# Side-chain replacements in a nanobody directed at a DUF2442 domain

A β-sheet surface poses a mixed chemical problem: a binder must cover exposed nonpolar side chains while accommodating the charges and backbone groups around them. The site on the DUF2442 domain-containing protein from Bacillales was of this kind, with isoleucine, leucine and tyrosine lying near lysine and arginine. All structures and binding effects described here were predicted and may be mistaken.

Target sequence: MRITSVIPTRNFKLLLVFDMQEYRIVDIRKFLKDDSGLLAEVRDDLELFLQVTLDDIAGTVCWPNGVDFEPALLYQECMDVDFP

Starting nanobody (VHH): QVQLQESGGGLVQAGGSLRLSCAASGRTSDEIASGWFRKAPGKEREFVAAIDWNNDRIYYADSVKGRFAFSRDNAKNTVYLQMNSLKPEDTAVYYCVAARSSDDLPEDDDIHIYWGQGTQVTVSS

Structure prediction before any mutation:
Amino acid sequence: MRITSVIPTRNFKLLLVFDMQEYRIVDIRKFLKDDSGLLAEVRDDLELFLQVTLDDIAGTVCWPNGVDFEPALLYQECMDVDFP
Amino acid sequence: QVQLQESGGGLVQAGGSLRLSCAASGRTSDEIASGWFRKAPGKEREFVAAIDWNNDRIYYADSVKGRFAFSRDNAKNTVYLQMNSLKPEDTAVYYCVAARSSDDLPEDDDIHIYWGQGTQVTVSS
């Protein structure tokens, strides 16, 4: 499973496309609510959060502080987007 | 409420070109992203292209890179998908999508996803 696009929002959500097919939304404040350290920096620092990039080699999202995630964990926490 | 209207679909021979348009109307809110998906009969919905409005980064599906180009006309609230070198496997209903935030209520941090009704693209061999 690979993440193929990432677009962050100013309210700590990620718009993700998985395997070129599924458009999903992850709320990072909920995903990381009980975490500390570098993970809490991603959850709490908007300037850092907005610097998320796609690692094309790993097929996941990453931040400048070294945080990344397994795509499957993000997929389990996503909300499906209604399709017409 | 935002309404999205696609146009520009049709029948074209392989190797041909089409330009899809997606005009937005209704209540204005901050744009986060705009994009295109497609659905062929018997296949899952497929991502085609999207733009991140914060930094103008554009993502393309590998199957369309170099052939499709995303563009916009902000004066008309319209985004475009220029489709060149079309192949029969590009045949699908193409849907415009927009992600927007609410800018009316300080406590509303939801993201709103709007889909168009779709426009048919058929590429004959």

Residues were numbered sequentially along each chain, without an antibody numbering scheme. Each candidate was compared with the parent sequence, the best design up to that point.

## 1. D109E + D110S

D109E + D110S left predicted affinity about the same, and the parent sequence was retained. In the binder's CDR3, Asp109 had formed a salt bridge with target Arg29, and Asp110 with target Lys13. Both were lost. Glu109 kept a backbone hydrogen bond to target Asn11, and binder Asp108 gained one to Lys13. These exposed charge pairs may have contributed little, or the new bond may have compensated.

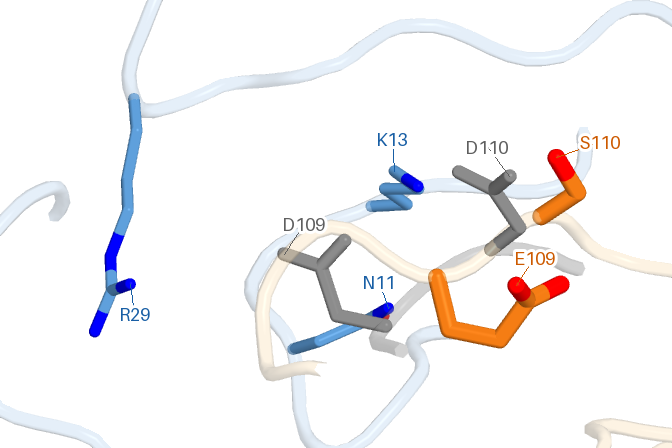
D109E + D110S beside target Asn11, Lys13 and Arg29, with old side chains in gray, new ones in orange and target residues in blue. Dashes in these pictures mark polar contacts in a single prediction; the discussion ignores those that don't recur across predictions.

## 2. Y59K

Y59K was predicted to bind more weakly and was dropped. Tyr59 in CDR2 had rested against target Ser5 and Val6 and hydrogen-bonded to the Val6 backbone. The lysine variant could not be placed reliably. A flexible, charged chain was probably a poor substitute for a flat ring that presented a hydroxyl to the strand.

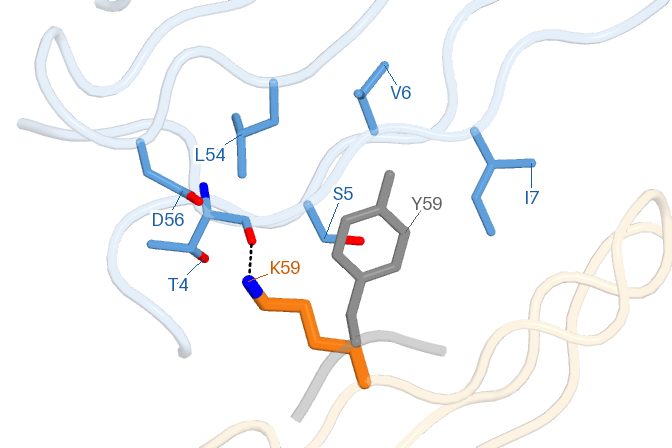
Y59K near target Ser5, Val6, Ile7 and Leu54.

## 3. D52G + Y59S

D52G + Y59S gave a predicted loss and was not kept. In CDR2, Asp52 had lain against target Ile7, next to the strand residues covered by Tyr59. No dependable binding arrangement emerged. Shrinking both side chains plausibly left this strand uncovered, although their separate effects were unknown.

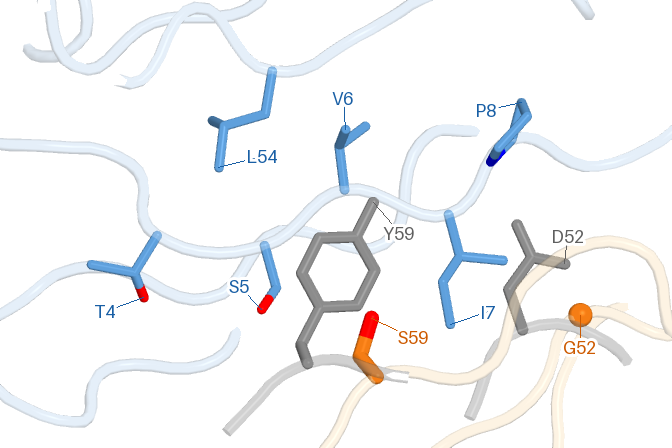
D52G + Y59S near target Ser5, Val6, Ile7 and Pro8.

## 4. D52N + A99V

Predicted affinity was essentially unchanged by D52N + A99V, so the parent sequence stood. Asn52 touched target Ile7 as aspartate had. In CDR3, Val99 made fuller contact with target Leu15 and Tyr23, which alanine had only grazed. Binder Arg57 gained hydrogen bonds to target Thr53 and Leu54, but binder Asn54 and Asp109 lost theirs to target Pro8 and Lys13, respectively. The gains and losses may have cancelled.

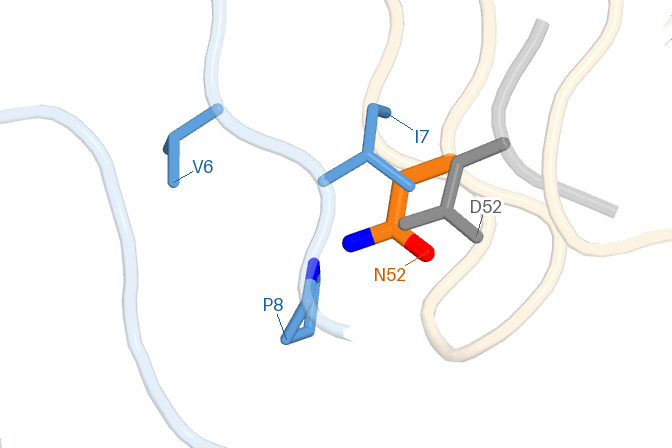
D52N beside target Val6, Ile7 and Pro8.

## 5. A33V + D110E

A33V + D110E produced a large predicted loss and was discarded. Ala33 in CDR1 had sat against target Ile7, while binder Asp110 paired with target Lys13. The candidate's position on the target was uncertain. A branched valine may have crowded Ile7, or the longer glutamate may have fitted poorly despite keeping the charge.

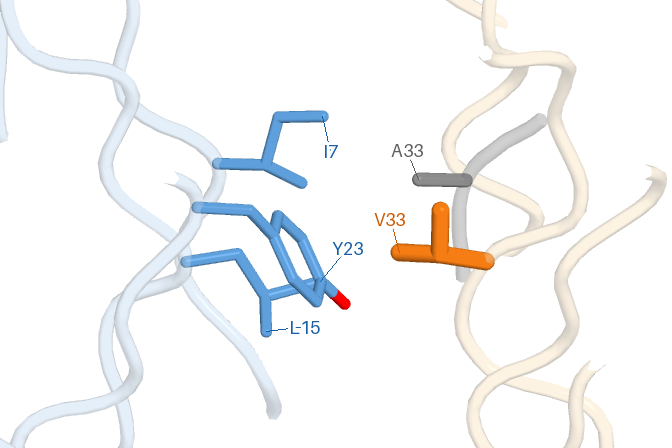
A33V near target Ile7, Leu15 and Tyr23.

## 6. A99I + P106N

A99I + P106N was expected to enhance affinity and became the parent sequence. Ile99 settled against target Leu15, a suitable nonpolar partner that alanine had scarcely reached. Neither proline nor asparagine at binder position 106 made lasting target contact, but other CDR3 contacts changed. Binder Ser101 met target Thr9, and binder Leu105 met target Asn11 and formed a backbone hydrogen bond with target Arg29, while binder Asp109 and Asn54 lost contacts. Better nonpolar packing, a loop freed of proline's constraint, or both could have accounted for the gain.

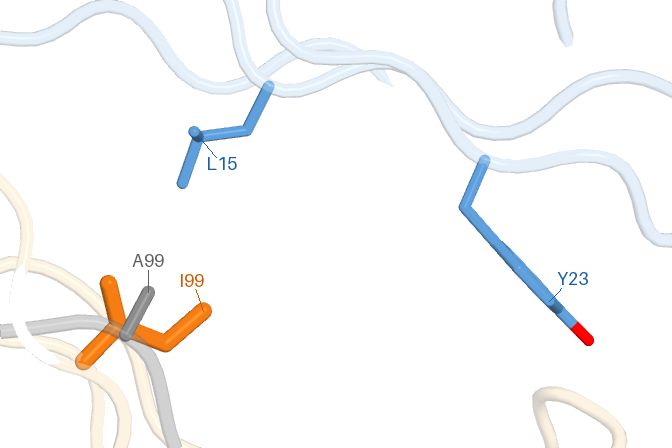
A99I beside target Leu15 and Tyr23.

## 7. D52A + Y59A

D52A + Y59A was predicted to bind much more weakly and was rejected. Ala52 still reached target Ile7. Ala59, however, only brushed target Ser5 and Ile7, losing tyrosine's hydrogen bond to Val6 and its packing against Val6 and Leu54. The binder shifted on the target, and several CDR3 contacts changed. This was consistent with the ring helping to position the binder, though the replacements were not separated.

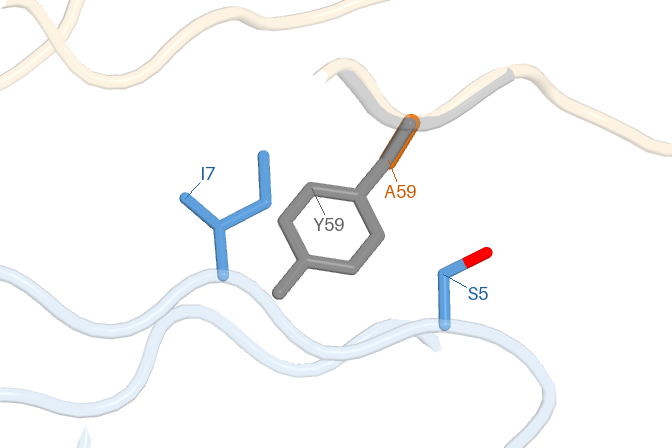
Y59A near target Ser5 and Ile7, with the previous binder superposed on the new pose.

## 8. I51L + I111F

Predicted affinity decreased sharply with I51L + I111F, which was not carried forward. Binder position 51 in CDR2 remained at the fringe of target Ile7. In CDR3, Phe111 kept isoleucine's contacts with target Thr9, Lys13 and Ile25 and added Leu15, while binder Leu105 lost its hydrogen bond to target Arg29. The contacts did not readily explain so large a loss; the rigid ring may have strained the loop.

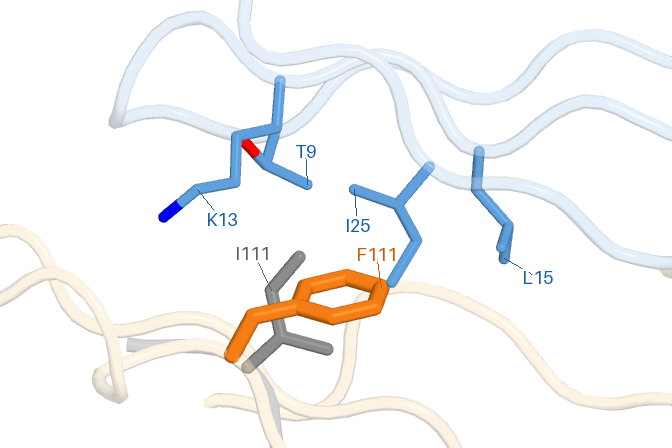
I111F among target Thr9, Lys13, Leu15 and Ile25.

## 9. D110S + I111F

D110S + I111F also gave a large predicted loss, leaving the parent sequence in place. Binder Asp110 had hydrogen-bonded to target Asn11 and paired with Lys13, beside the nonpolar contacts of binder Ile111. No reliable complex was obtained. D110S had been tolerated in candidate 1, whereas both I111F candidates fared badly. This cast suspicion on phenylalanine, although candidate 1 had a different parent sequence.

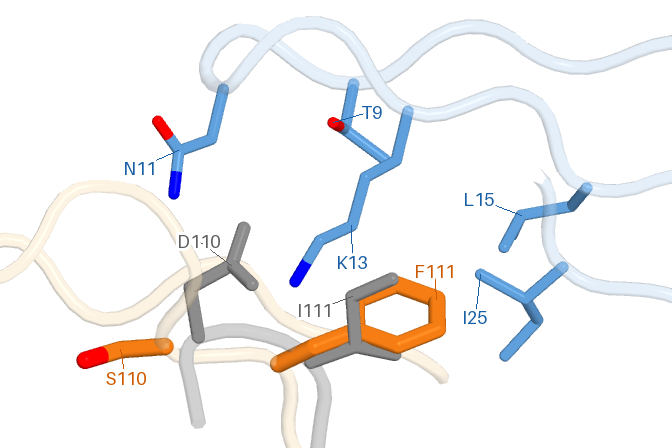
D110S + I111F superposed on the earlier design's pose, near target Thr9, Asn11, Lys13, Leu15 and Ile25.

## 10. Y59W + S102D

Y59W + S102D was expected to reduce affinity greatly and was set aside. Binder Trp59 preserved tyrosine's contacts, including the bond to the target Val6 backbone, and also reached Ile7. Asp102 in CDR3, like serine, hardly met target Asn11. Elsewhere, binder Ser101 exchanged target Thr9 for Asn11, and binder Asp108 and Asp110 lost contacts with target Lys13. Another negative charge may have disturbed this acidic loop, but a poor fit of the larger ring could not be excluded.

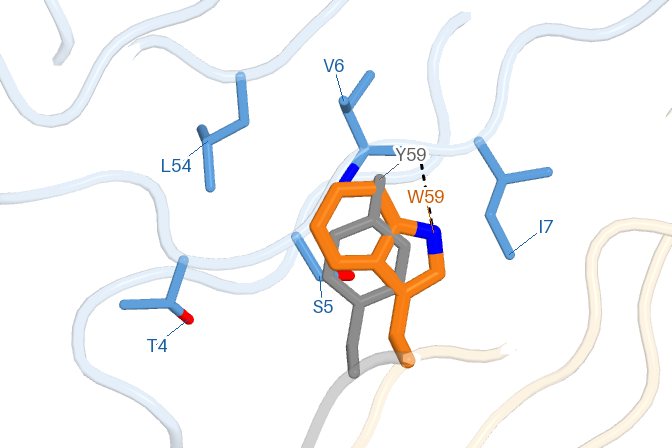
Y59W beside target Ser5, Val6, Ile7 and Leu54.

## 11. I32V

I32V increased predicted affinity and was adopted. Both side chains at this CDR1 position made only glancing contact with target Ile7, Thr9 and Leu15, and valine no longer reached Pro8. Binder Asn54 regained its hydrogen bond to the Pro8 backbone, and binder Leu105 came against target Arg29, though binder Asp110 packed less with target Lys13. The benefit therefore appeared indirect: removing a methyl group may have let neighbouring loops settle.

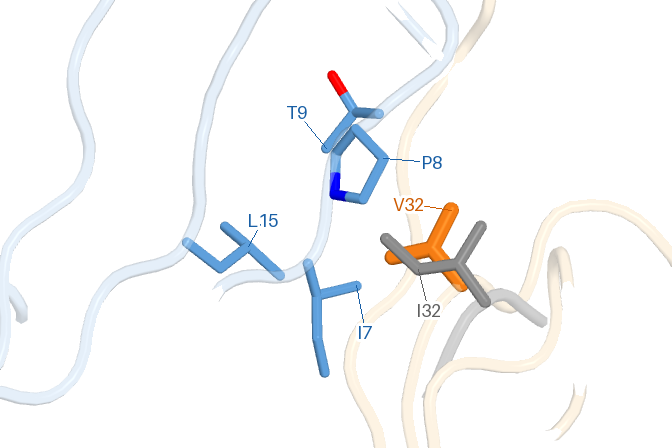
I32V near target Ile7, Pro8, Thr9 and Leu15.

## 12. D52N + N54F

D52N + N54F was predicted to bind more tightly and became the parent sequence. In CDR2, Phe54 exchanged asparagine's hydrogen bond to the target Pro8 backbone for packing against Pro8, Arg10 and Leu50. An aromatic ring suits the nonpolar faces of proline and leucine and can lie along an arginine side chain. Binder Asn52 stayed on target Ile7, now joined by binder Val32, and binder Arg57 bonded to target Thr53. D52N had brought no net benefit alongside A99V, so Phe54 was the likelier contributor, but it was never tested alone.

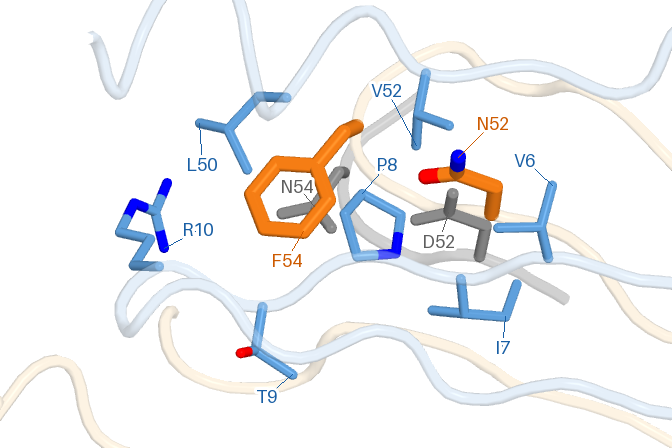
D52N + N54F beside target Ile7, Pro8, Arg10 and Leu50.

## 13. E107S

E107S had little effect on predicted affinity and was not retained. Glu107 in CDR3 had been only marginally in contact with target Asn11 and Lys13, and serine remained at the edge of Lys13. Binder Asp110 gained packing with that lysine as binder Asp108 lost a backbone bond to it. The charge at position 107 appeared dispensable.

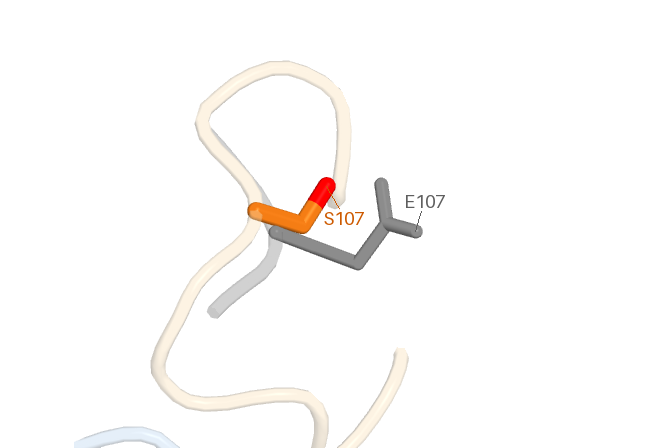
E107S, with no target residue close enough to be drawn.

## 14. I99E + L105S

A large predicted loss followed I99E + L105S, and the candidate was dropped. Binder Ile99 had covered target Leu15, and binder Leu105 had nestled against target Asn11, Phe12 and Arg29. The variant could not be docked with confidence. Either replacement could have been costly, since glutamate would put a charge against leucine and serine would remove most of a nonpolar side chain.

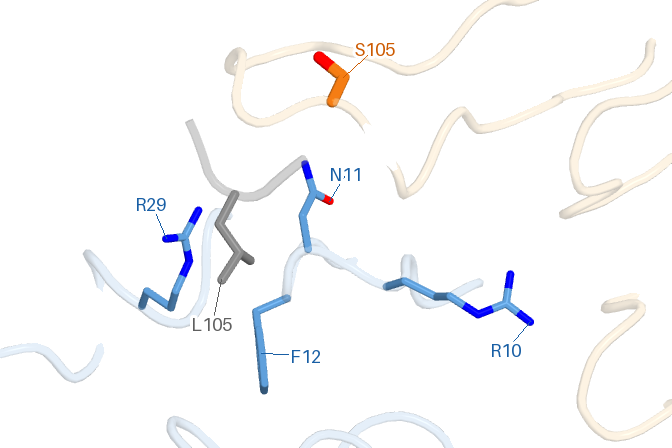
L105S superposed on the earlier design's pose, near target Arg10, Asn11, Phe12 and Arg29.

## 15. N52L + D110F

N52L + D110F was expected to reduce affinity severely and was not kept. Binder Asn52 had bordered target Ile7, and binder Asp110 had made polar bonds with target Asn11 and Lys13. The binding mode was left unresolved. Phenylalanine could make neither bond and added bulk at a polar site, while leucine may have fitted CDR2 poorly.

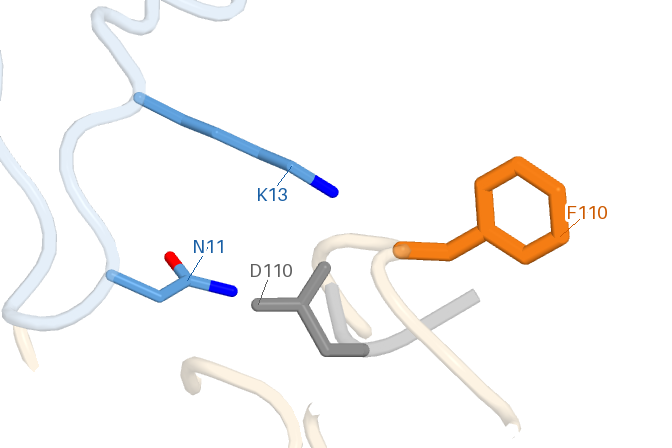
D110F superposed on the earlier design's pose, beside target Asn11 and Lys13.

## 16. N52S

Predicted affinity decreased with N52S, and the parent sequence was retained. Binder Ser52 still touched target Ile7, but neighbouring contacts were rearranged. Binder Arg57 lost its hydrogen bond to the target Leu54 backbone and its salt bridge with target Asp56, and binder Arg45 lost a backbone bond to target Tyr23. New contacts from binder Phe54 and Asn55 evidently did not compensate. Asparagine may thus have helped shape CDR2 in a way that the shorter serine could not.

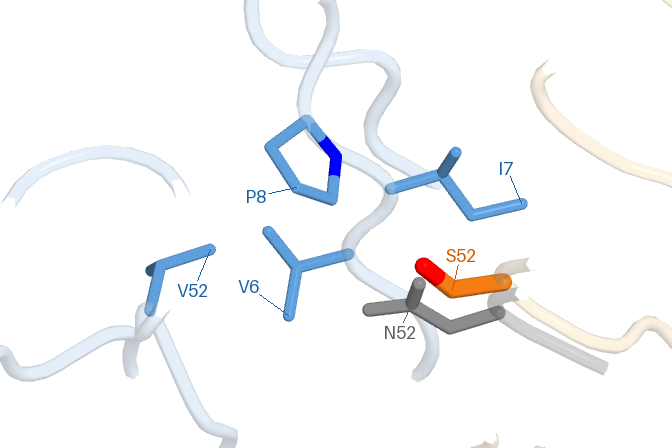
N52S near target Val6, Ile7, Pro8 and Val52.

## Final design and the preferences of the site

The best design was candidate 12, which carried I32V + D52N + N54F + A99I + P106N and was predicted to bind much more tightly than the starting nanobody.

Final sequence: QVQLQESGGGLVQAGGSLRLSCAASGRTSDEVASGWFRKAPGKEREFVAAINWFNDRIYYADSVKGRFAFSRDNAKNTVYLQMNSLKPEDTAVYYCVAIRSSDDLNEDDDIHIYWGQGTQVTVSS

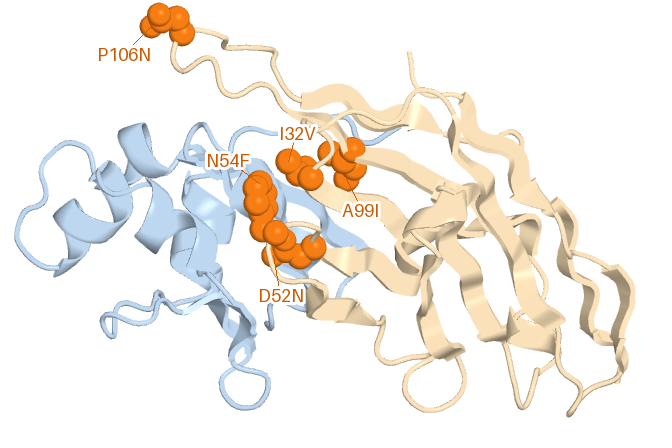
The final complex, with the target in pale blue, the binder in pale orange and the side chains that differ from the start as orange spheres.

The predictions favored close coverage of the target's Ser5 to Pro8 strand. On the binder, this meant tyrosine at 59, supplying a ring and a bond to the target Val6 backbone, with compact Val32, Ala33 and Asn52 around target Ile7. Binder Phe54 extended the coverage to target Arg10 and Leu50.

In CDR3, they favored aliphatic side chains: Ile99 and Ile111 over target Leu15 and Ile25, and Leu105 beside target Phe12 and Arg29. Binder Asp110 suited target Asn11 and Lys13, although serine was tolerated in one setting. Framework residues Phe37, Phe47 and Trp115, never varied, completed the modelled interface around target Val17, Tyr23 and Phe83.

The predictions argued against lysine at binder position 59 and serine at 52. With less certainty, because the replacements came in pairs, they also disfavored small residues at 59, aromatic bulk at 110 or 111, and polar residues at 99 or 105. Added contacts alone did not ensure a predicted gain; side chains that fitted without disturbing neighbouring loops appeared to serve best.